The target is a peptidase from Psychrobacter, possibly just one domain of it: MELLSVLATSTLLTLGATTSTLAFSATPTQNTQTQTAQTKVAQSTISIDHAINIAKRNAQGVVKSVEFDSDDNQYEVEFVSGTTNYEVELDAITGKIVKSKQKKLSTSDTQKYAPLTNAKVSLTQALKNANNTVKGQVTEAEFDTENGQPVYEVKIVKAGEKHKVYVDVNTGKVIKTKLD

The starting design is an antibody Fv, with its heavy chain (HC) and light chain (LC) each numbered sequentially: VH: EVQLQESGPSLVKPSQTLSLTCSVTGDSITNSYWSWIRKFPGNKLEYMGYIDVDGDTYYHPSLKSRISITRDTSKNQHYLQLSSVTTEDTATYYCANPLGGYWGEGTLVTVSA VL: DIVLTQSPATLSVTPGDSVSLSCRASQSVSTYLHWYQQKSHESPRLLIKYASTLESGIPSRFSGSGSGTDFTLSINSVETEDFGMYFCQQILSDPDTFGGGTKLEIK

Structure prediction before any mutation:
């Protein structure tokens, strides 16, 4: 299996919803839109899609989960390939991989994640489908089972409120939303 | 490049404890799980167990009462202990990380009075 | 425990021959089966992972196929460095188990 070098970077895309603040940074997008307030230490974080692509360099298989950890300004991305779980943490601003671990799945977890391996819709596509339904900032997505049905559970912050959006892994349809 | 090397005594008396060290270079042992596997005379391979990134262990049920796998992260080493050995424990012992395809050179341990 | 039965136990061939080695599992292991080569005085070397995926650095004359209970390792045009032992390993069900091996030897 080949290890690919780090990307020589172009941080073109931010998964981007309207956030409550926008910093001066790589994209000087000042606009006249009404902003809800002002600034905190807003960062030009890389998008979740970009984070997943960077993380693939140290992983194999399909994406099981992604989470933005605002306390550490890091993404945690997990992948499953066969009986192996790959866990990759990266700096959300620079994209530098800071931790990379491989863990053997138990027999039961290997079987639990078989539907993810066979899913017709990727977690990345599910993020887009969820964000089309609840427009906001995606902070977390993970494969799970809801009442025996394999889903992606996507967490989105919209107007300060946390939403959970459940996307069927084979049809890509949003089957449920829930205000948290 | 990851390398593994087993070390320990090549002769152990029955009823004693077999103790082996696996020294790992080229990566931190906290980045993956690490296995012990043995090959008996006659070419039979047996998966003995592993220690994972969190230090949790899995042991083959037939060995569970006699086996201990531990680690020292500061030395980048992990260890096999197998108690109450008999001549049936004579084998070549390997440490490995099968996920990455890395195996040590193996060390023959003979259990003999 | 899942028993893996490898056949034949020994296969005598001339360099240039193409061969197939069989591994049969006592119950389904899906595609969770690896193949290893072990030459005299060496440690095992991973050849094929997950039934059919060639490990990086392994020559393309090796290939794997099968799923469920019946698996095959194929070597197209055996070279002199290929002689040695070949083992299958199932990794679906704890404990992991190995087959008894096939010895590939020069005729």
């Amino acid at each position: 299996m080949e290890l690919l070098s780090v990307l020589a970077t172009s941080t073109l895309l931010t998964l981007g919803a309207t956030t409550s603040t926008l910093a001066f940074s790589a994209t000087p997008t000042q606009n006249t839109q009404t902003q809800t307030a002002q600034t905190k230490v807003a960062q030009s974080t890389i998008s979740i899609d970009h984070a997943i692509n960077i993380a693939k360099r140290n992983a194999q298989g399909v994406v099981k989960s992604v989470e933005f950890d605002s306390d550490d300004n890091q993404y945690e991305v997990e992948f499953v390939s066969g009986t192996t779980n790959y866990e990759v943490e990266l700096d959300a601003i620079t994209g530098k991989i800071v931790k990379s671990k491989q863990k053997k799945l138990s027999t039961s977890d290997t079987q639990k994640y078989a539907p993810l391996t066979n899913a017709k819709v990727s977690l990345t596509q599910a993020l887009k489908n969820a964000n089309n339904t609840v427009k906001g900032q995606v902070t977390e997505a993970e494969f799970d089972t809801e009442n025996g049905q394999p889903v992606y559970e996507v967490k989105i912050v919209k107007a300060g409120e946390k939403h959970k959006v459940y996307v069927d892994v084979n049809t890509g349809k949003v089957i449920k939303t829930k205000l948290d | 490049e990851v390398q593994l090397q087993e070390s320990g005594p090549s002769l152990v008396k029955p009823s004693q404890t077999l103790s082996l060290t696996c020294s790992v270079t080229g990566d931190s042992i906290t980045n993956s799980y690490w296995s012990w596997i043995r090959k008996f005379p006659g070419n039979k391979l047996e998966y003995m167990g592993y220690i994972d990134v969190d230090g949790d262990t899995y042991y083959h049920p037939s060995l569970k009462s006699r086996i201990s796998i531990t680690r020292d992260t500061s030395k980048n080493q992990h260890y096999l202990q197998l108690s109450s050995v008999t001549t049936e424990d004579t084998a070549t012992y390997y440490c490995a990380n099968p996920l990455g395809g890395y195996w040590g050179e193996g060390t023959l341990v003979t259990v003999s009075a | 425990d899942i028993v893996l039965t490898q056949s034949p136990a020994t296969l005598s061939v001339t360099p240039g021959d193409s061969v197939s080695l069989s591994c049969r599992a006592s119950q389904s292991v899906s595609t969770y089966l690896h193949w290893y080569q072990q030459k005299s005085h060496e440690s095992p070397r991973l050849l094929i992972k997950y039934a059919s995926t060639l490990e990086s650095g392994i020559p393309s004359r090796f290939s794997g196929s099968g799923s469920g209970t019946d698996f095959t390792l194929s070597i197209n045009s055996v070279e002199t460095e290929d002689f040695g032992m070949y083992f299958c390993q199932q990794i679906l069900s704890d404990p992991d188990t190995f087959g008894g091996g096939t010895k590939l030897e020069i005729k």

All structures and outcomes here come from computation, and none has been measured in an experiment.

The HC lies along a lysine-rich target strand. The backbone of HC Asn31 hydrogen-bonds to that of target Gln102, and HC Asp54 forms a salt bridge with target Lys103. HC Val53 rests against target Lys101, HC Tyr33 against Lys103 and Lys104, and HC Tyr50 against Lys104.

LC Asp94 and Asp96 both pair with target Lys104. LC Tyr32, Tyr50 and Ile91 gather around the target's Gly82–Thr83 loop. The LC also reaches a target helix, where LC Leu92 and Asp94 hydrogen-bond to Thr107 and LC Tyr32 touches Thr110.

Does LC Asp96Gln hurt binding?

Yes, it is predicted to. Asp96, in CDR-L3, forms a salt bridge with target Lys104. Glutamine is polar but uncharged, so the lost attraction is a likely cause, although the variant cannot be placed reliably enough to read its contacts. The starting design stays.

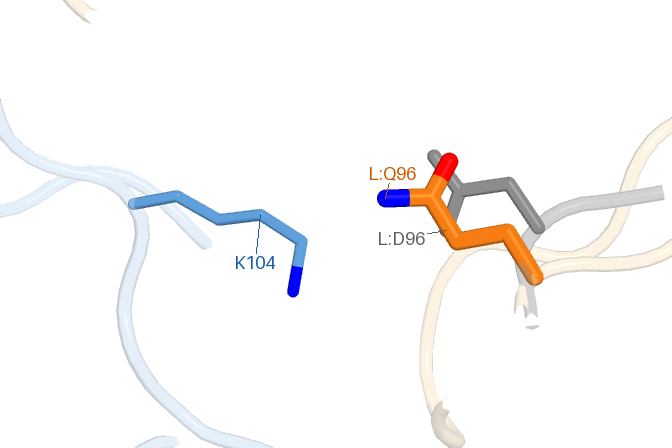
LC Asp96Gln beside target Lys104, with the old side chain in gray, the new one in orange and the target in blue. These views use one predicted model apiece and draw its polar contacts as dashes; the text goes by what most predictions agree on, which may be fewer bonds.

With HC Val53Pro/Leu99Asn, does the binder become less sticky toward the target?

No, it is predicted to become far stickier. In CDR-H2, Val53 rests against target Lys101 alone, whereas proline lies along Lys101, Gln102 and Lys103. Neighboring HC Asp54 gains a salt bridge to Lys101. In CDR-H3, Leu99 only grazes target Thr84 and Gln102, whereas asparagine hydrogen-bonds to Thr84.

Proline may steady its loop, and an amide suits a polar surface, but this round cannot divide the credit. Both substitutions are carried forward.

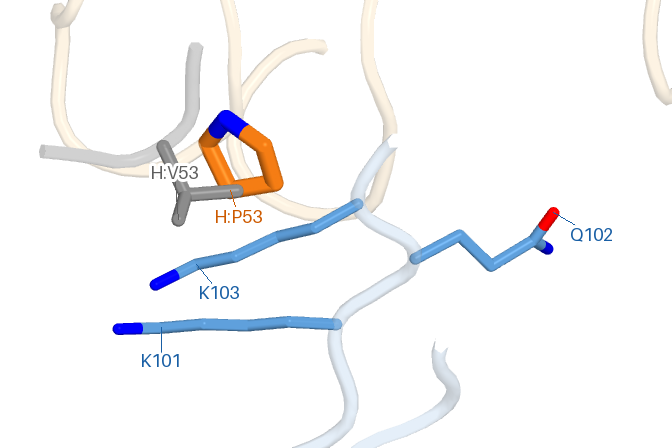
HC Val53Pro with target Lys101, Gln102 and Lys103.

Should I prioritize HC Trp34Tyr when choosing which binders to make?

Yes, predicted binding rises. Neither residue at this CDR-H1 position makes lasting contact with the target, so the contacts do not explain the gain. An indirect effect on the loop is possible. Tyr34 joins the best design so far.

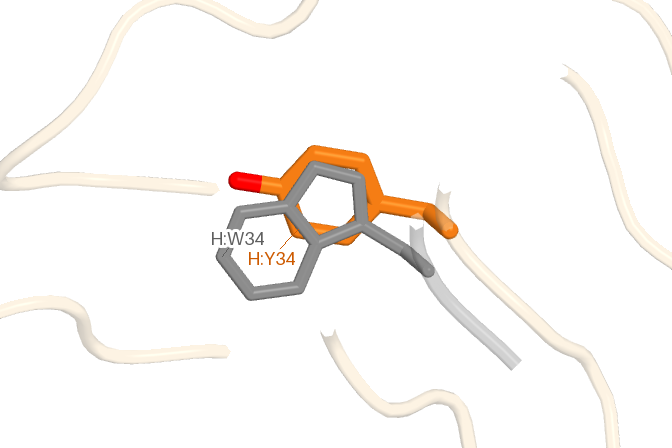
HC Trp34Tyr, with no target residue near enough to be drawn.

If LC Tyr50Leu goes into the binder, is the complex more or less stable?

Less stable, in the prediction. This CDR-L2 tyrosine sits against target Gly82 and hydrogen-bonds to the backbone of Thr83. Leucine keeps the Gly82 contact but has no group to make that bond, which probably accounts for the drop. Tyrosine stays.

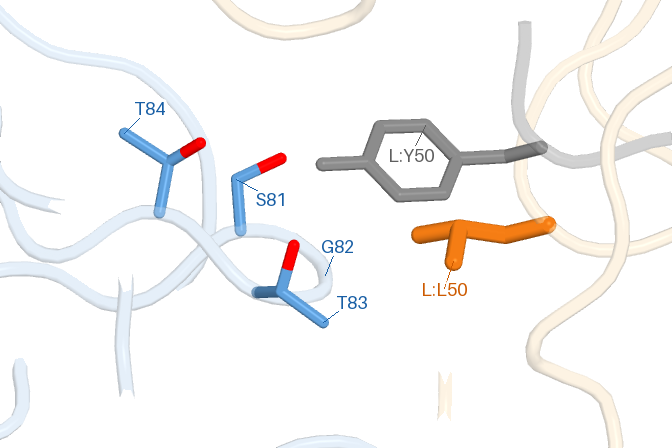
LC Tyr50Leu beside target Ser81, Gly82, Thr83 and Thr84.

Could HC Asn31Thr weaken the interaction?

Unlikely, as the computed binding stays similar. This CDR-H1 residue bonds to target Gln102 through its backbone, which threonine does equally well. An added contact with target Ser100 brings no clear benefit, and Asn31 is retained.

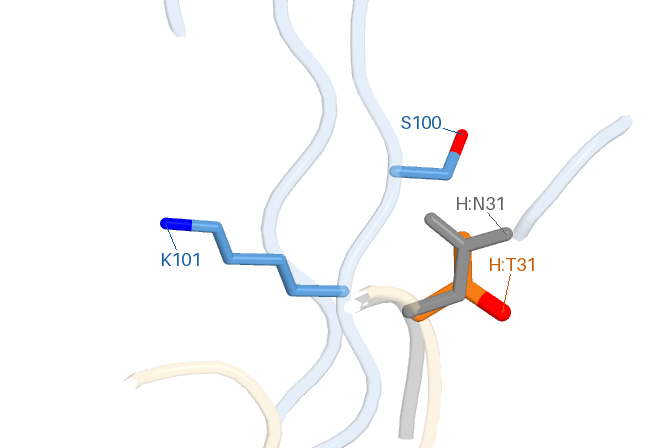
HC Asn31Thr near target Ser100 and Lys101.

Does LC Tyr50Arg hurt binding?

Yes, the predicted loss is large. Arginine merely brushes target Ser81 and Gly82, giving up both the tyrosine's close fit on Gly82 and its bond to the Thr83 backbone. A flexible, charged chain seems a poor substitute for a flat ring against this loop. It is not kept.

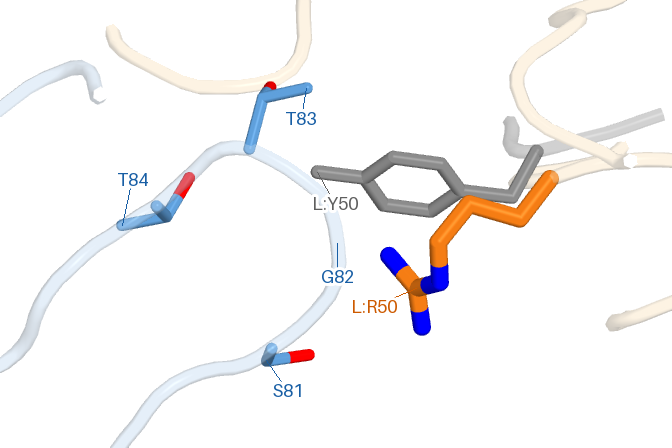
LC Tyr50Arg beside target Ser81, Gly82, Thr83 and Thr84.

With HC Tyr33Glu, does the binder become less sticky?

Yes, it is expected to be much less sticky. Tyr33, in CDR-H1, lies against target Lys103 and Lys104, and in the best design so far its backbone bonds to Gln102. Glutamate still touches Lys104 and bonds to its backbone, but loses the other contacts and forms no salt bridge.

Nearby, HC Tyr50 leaves target Lys104, HC Pro53 leaves Gln102, and LC Asp94 loses its backbone bond to Thr107. New contacts from HC Asp52 to target Lys103 and from LC Leu92 to Thr107 do not compensate. The lysines' hydrocarbon stems appear to favor a ring here over another charge. Tyr33 stays.

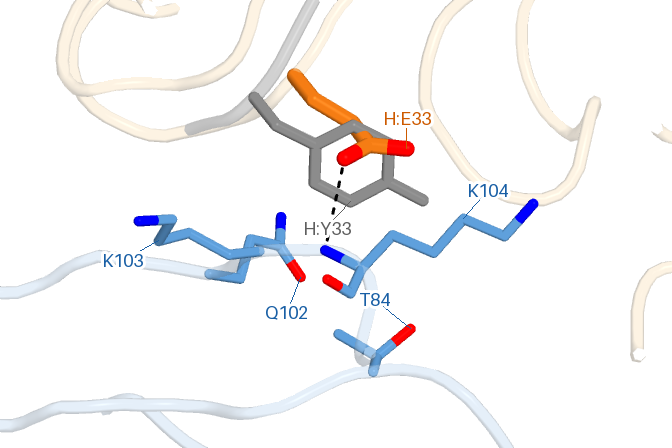
HC Tyr33Glu among target Thr84, Gln102, Lys103 and Lys104.

Should I prioritize HC Asp54Leu/LC Ile91Trp?

No, predicted binding falls sharply. Leucine cannot make the salt bridges from Asp54 to target Lys101 and Lys103, and tryptophan adds considerable bulk where Ile91, in CDR-L3, meets target Thr83. Either could be responsible, and the variant's position on the target is too uncertain to tell. Both are dropped.

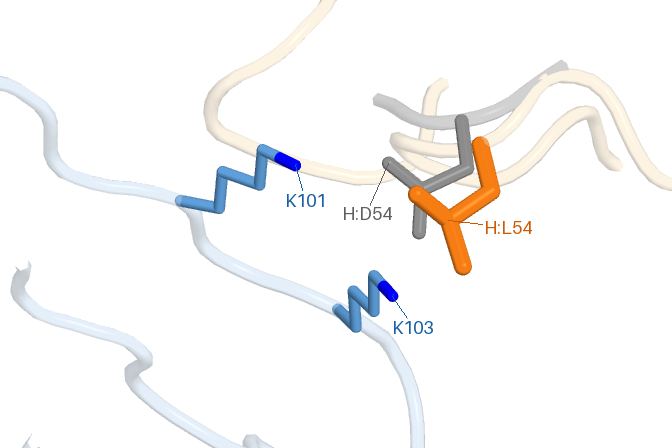
HC Asp54Leu near target Lys101 and Lys103, with the variant overlaid on the earlier design's pose.

If HC Gly100Asn goes in, is the complex more or less stable?

The model makes it more stable. Glycine at this CDR-H3 position has no lasting target contact, while asparagine hydrogen-bonds to target Gln102. HC Ser32 also gains a bond to Gln102, and HC Asn99 settles against target Thr84 and bonds to Tyr86. The added amide seems to extend a polar network across the two target strands. Asn100 is carried forward.

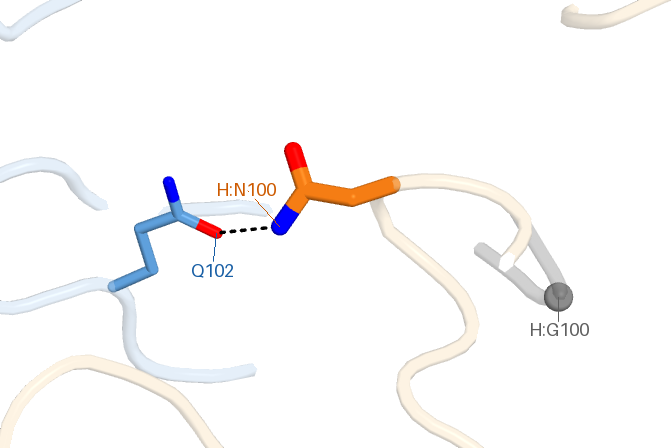
HC Gly100Asn with target Gln102, the old binder overlaid on the new pose.

Could LC Tyr50His/Asp94Phe weaken the interaction?

Yes, it is predicted to weaken it greatly. Tyr50's hold on the target's Gly82–Thr83 loop disappears, as do Asp94's salt bridge to target Lys104 and its hydrogen bonds to Thr107. The binder is modelled in a different position, with His50 just grazing target Asn58 and Phe94 grazing Arg57. Two polar anchors change at once, so neither takes the blame alone. Neither substitution is kept.

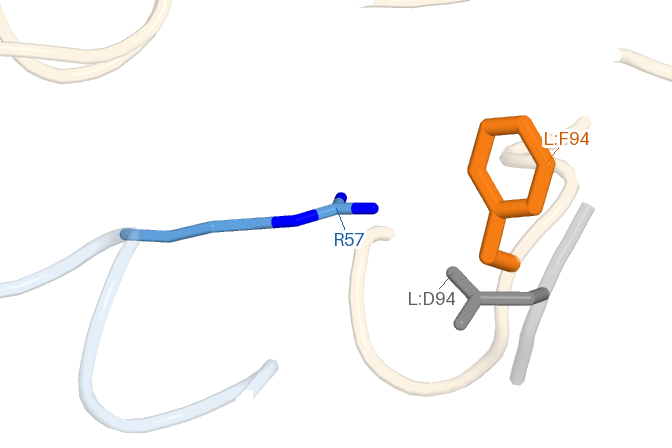
LC Asp94Phe near target Arg57, with the old binder overlaid on the new pose.

Does LC Ile91Val hurt binding?

No, predicted binding is essentially unchanged. Valine is one carbon smaller and still rests on target Thr83, while LC Tyr50 gains a further hydrogen bond to that threonine. The shorter branched side chain seems sufficient but no better, so Ile91 remains.

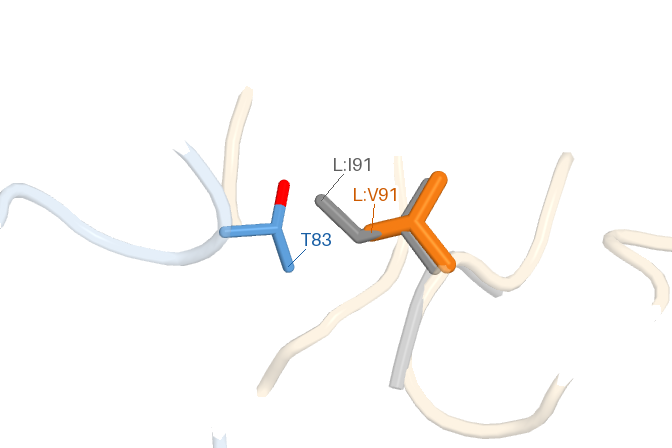
LC Ile91Val against target Thr83.

With LC Ile91Tyr, does the binder become less sticky?

Yes, far less sticky by the model's estimate. Tyrosine touches target Thr83 as isoleucine does, but LC Tyr50 loses its bond to the Thr83 backbone. The larger ring probably crowds the loop and disturbs its neighbor's grip. Isoleucine stays.

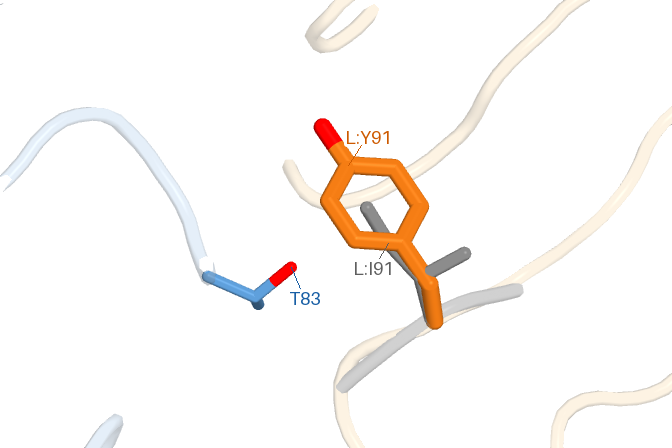
LC Ile91Tyr against target Thr83.

Should I prioritize HC Asn99Val/LC Ile91Leu?

There is no particular reason to, since predicted binding is about the same. Asn99 hydrogen-bonds to target Thr84, Tyr86 and Gln102, whereas valine simply nestles against Thr84 and Gln102. HC Asn100 loses its bond to Gln102, and HC Ser32 gains close contact with that residue. Leucine, like isoleucine, rests on target Thr83.

Compact packing may make up for the lost bonds, though the two substitutions could also offset each other. The best design so far is unchanged.

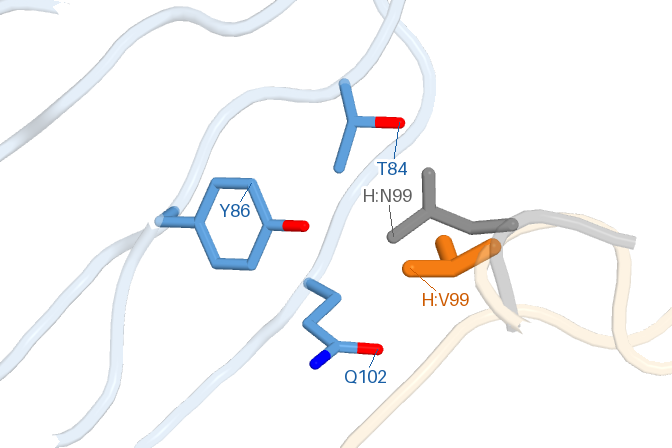
HC Asn99Val with target Thr84, Tyr86 and Gln102.

If HC Asn99Leu goes in, is the complex more or less stable?

It is computed to be less stable. Restoring the original leucine trades the hydrogen bonds to target Thr84, Tyr86 and Gln102 for nonpolar contact with Thr84 and Gln102, and HC Asn100 again loses its bond to Gln102.

This suggests that asparagine contributed to the earlier paired gain. The valine variant gives up the same bonds without a net cost, however, so leucine's greater size may matter too. Asn99 stays.

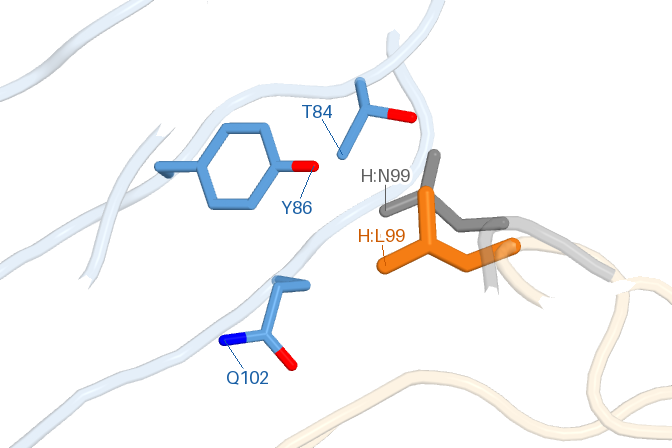
HC Asn99Leu with target Thr84, Tyr86 and Gln102.

Could HC Tyr50Gly/Asn99Phe weaken the interaction?

Yes, a large weakening is predicted. Glycine removes the CDR-H2 ring that lies against target Lys104. Phenylalanine gives up asparagine's hydrogen bonds and spreads over target Thr84, Gln102, Lys103 and Lys104.

HC Tyr33 loses contact with both lysines, perhaps displaced by the new ring. LC Asp94 loses its backbone bond to target Thr107, although LC Leu92 moves against that residue. The effects of the two substitutions cannot be separated, and both are discarded.

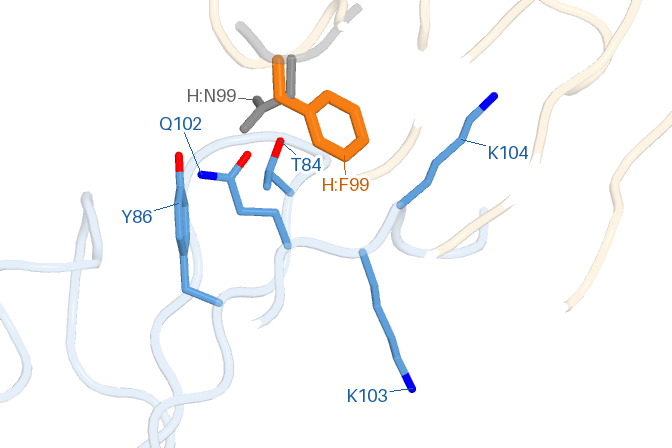
HC Asn99Phe among target Thr84, Tyr86, Gln102, Lys103 and Lys104.

Does HC Tyr33Gln hurt binding?

Yes, badly, according to the prediction. Glutamine keeps the backbone bond to target Gln102 and adds one to the Lys104 backbone, but lacks the ring's packing on Lys103 and Lys104. HC Tyr50 again leaves Lys104, HC Ser32 loses its bond to Gln102, and HC Asn99 fits less closely on target Thr84.

New contacts from HC Asp52 to target Lys103, LC Ile91 to Lys104 and LC Leu92 to Thr107 fall short. Since neutral glutamine and charged glutamate both fare poorly, the missing ring is the likely cause. Tyr33 is retained.

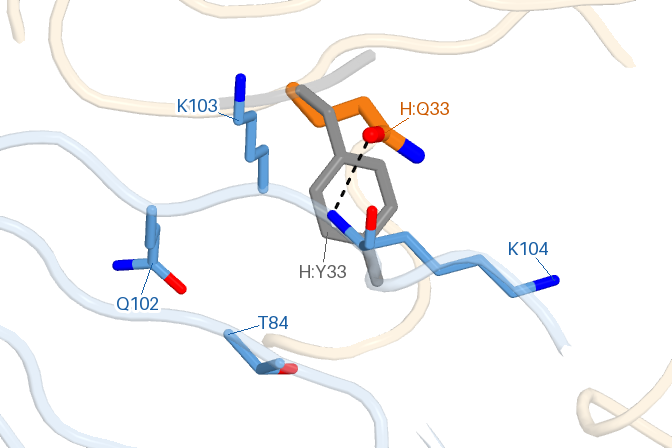
HC Tyr33Gln among target Thr84, Gln102, Lys103 and Lys104.

The best design overall carries HC Trp34Tyr/Val53Pro/Leu99Asn/Gly100Asn and the original LC. Its interface is modelled with confidence, and it is predicted to bind far better than the starting design: VH: EVQLQESGPSLVKPSQTLSLTCSVTGDSITNSYYSWIRKFPGNKLEYMGYIDPDGDTYYHPSLKSRISITRDTSKNQHYLQLSSVTTEDTATYYCANPNNGYWGEGTLVTVSA VL: DIVLTQSPATLSVTPGDSVSLSCRASQSVSTYLHWYQQKSHESPRLLIKYASTLESGIPSRFSGSGSGTDFTLSINSVETEDFGMYFCQQILSDPDTFGGGTKLEIK

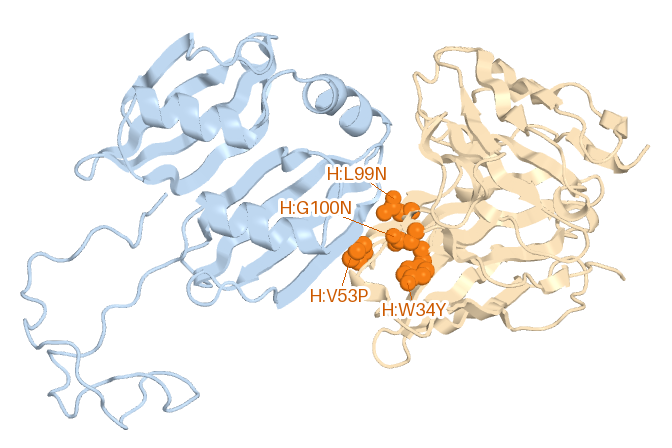
The whole final complex, with the target in pale blue, the binder in pale orange and the side chains that differ from the start as orange spheres.

What does this target want from a binder?

Along the target's Lys101–Lys104 strand, the predictions favor acids at the lysine tips and rings against their stems. LC Asp96 and HC Tyr33 have the most direct support, while HC Asp54, HC Tyr50 and LC Asp94 were replaced only in pairs. HC Pro53 also fits this strand, though it was never introduced alone.

Near target Thr84, Tyr86 and Gln102, they favor small amides at HC 99 and 100, with valine possibly tolerated at 99. At the target's Gly82–Thr83 loop, they favor tyrosine at LC 50 and a modest aliphatic side chain at LC 91. Tyrosine is preferred to tryptophan at HC 34 for reasons the contacts do not show, and HC 31, which bonds through its backbone, accepts asparagine or threonine.

They argue against removing the interface acids, replacing the contacting tyrosines, or putting bulky side chains at LC 91 or HC 99.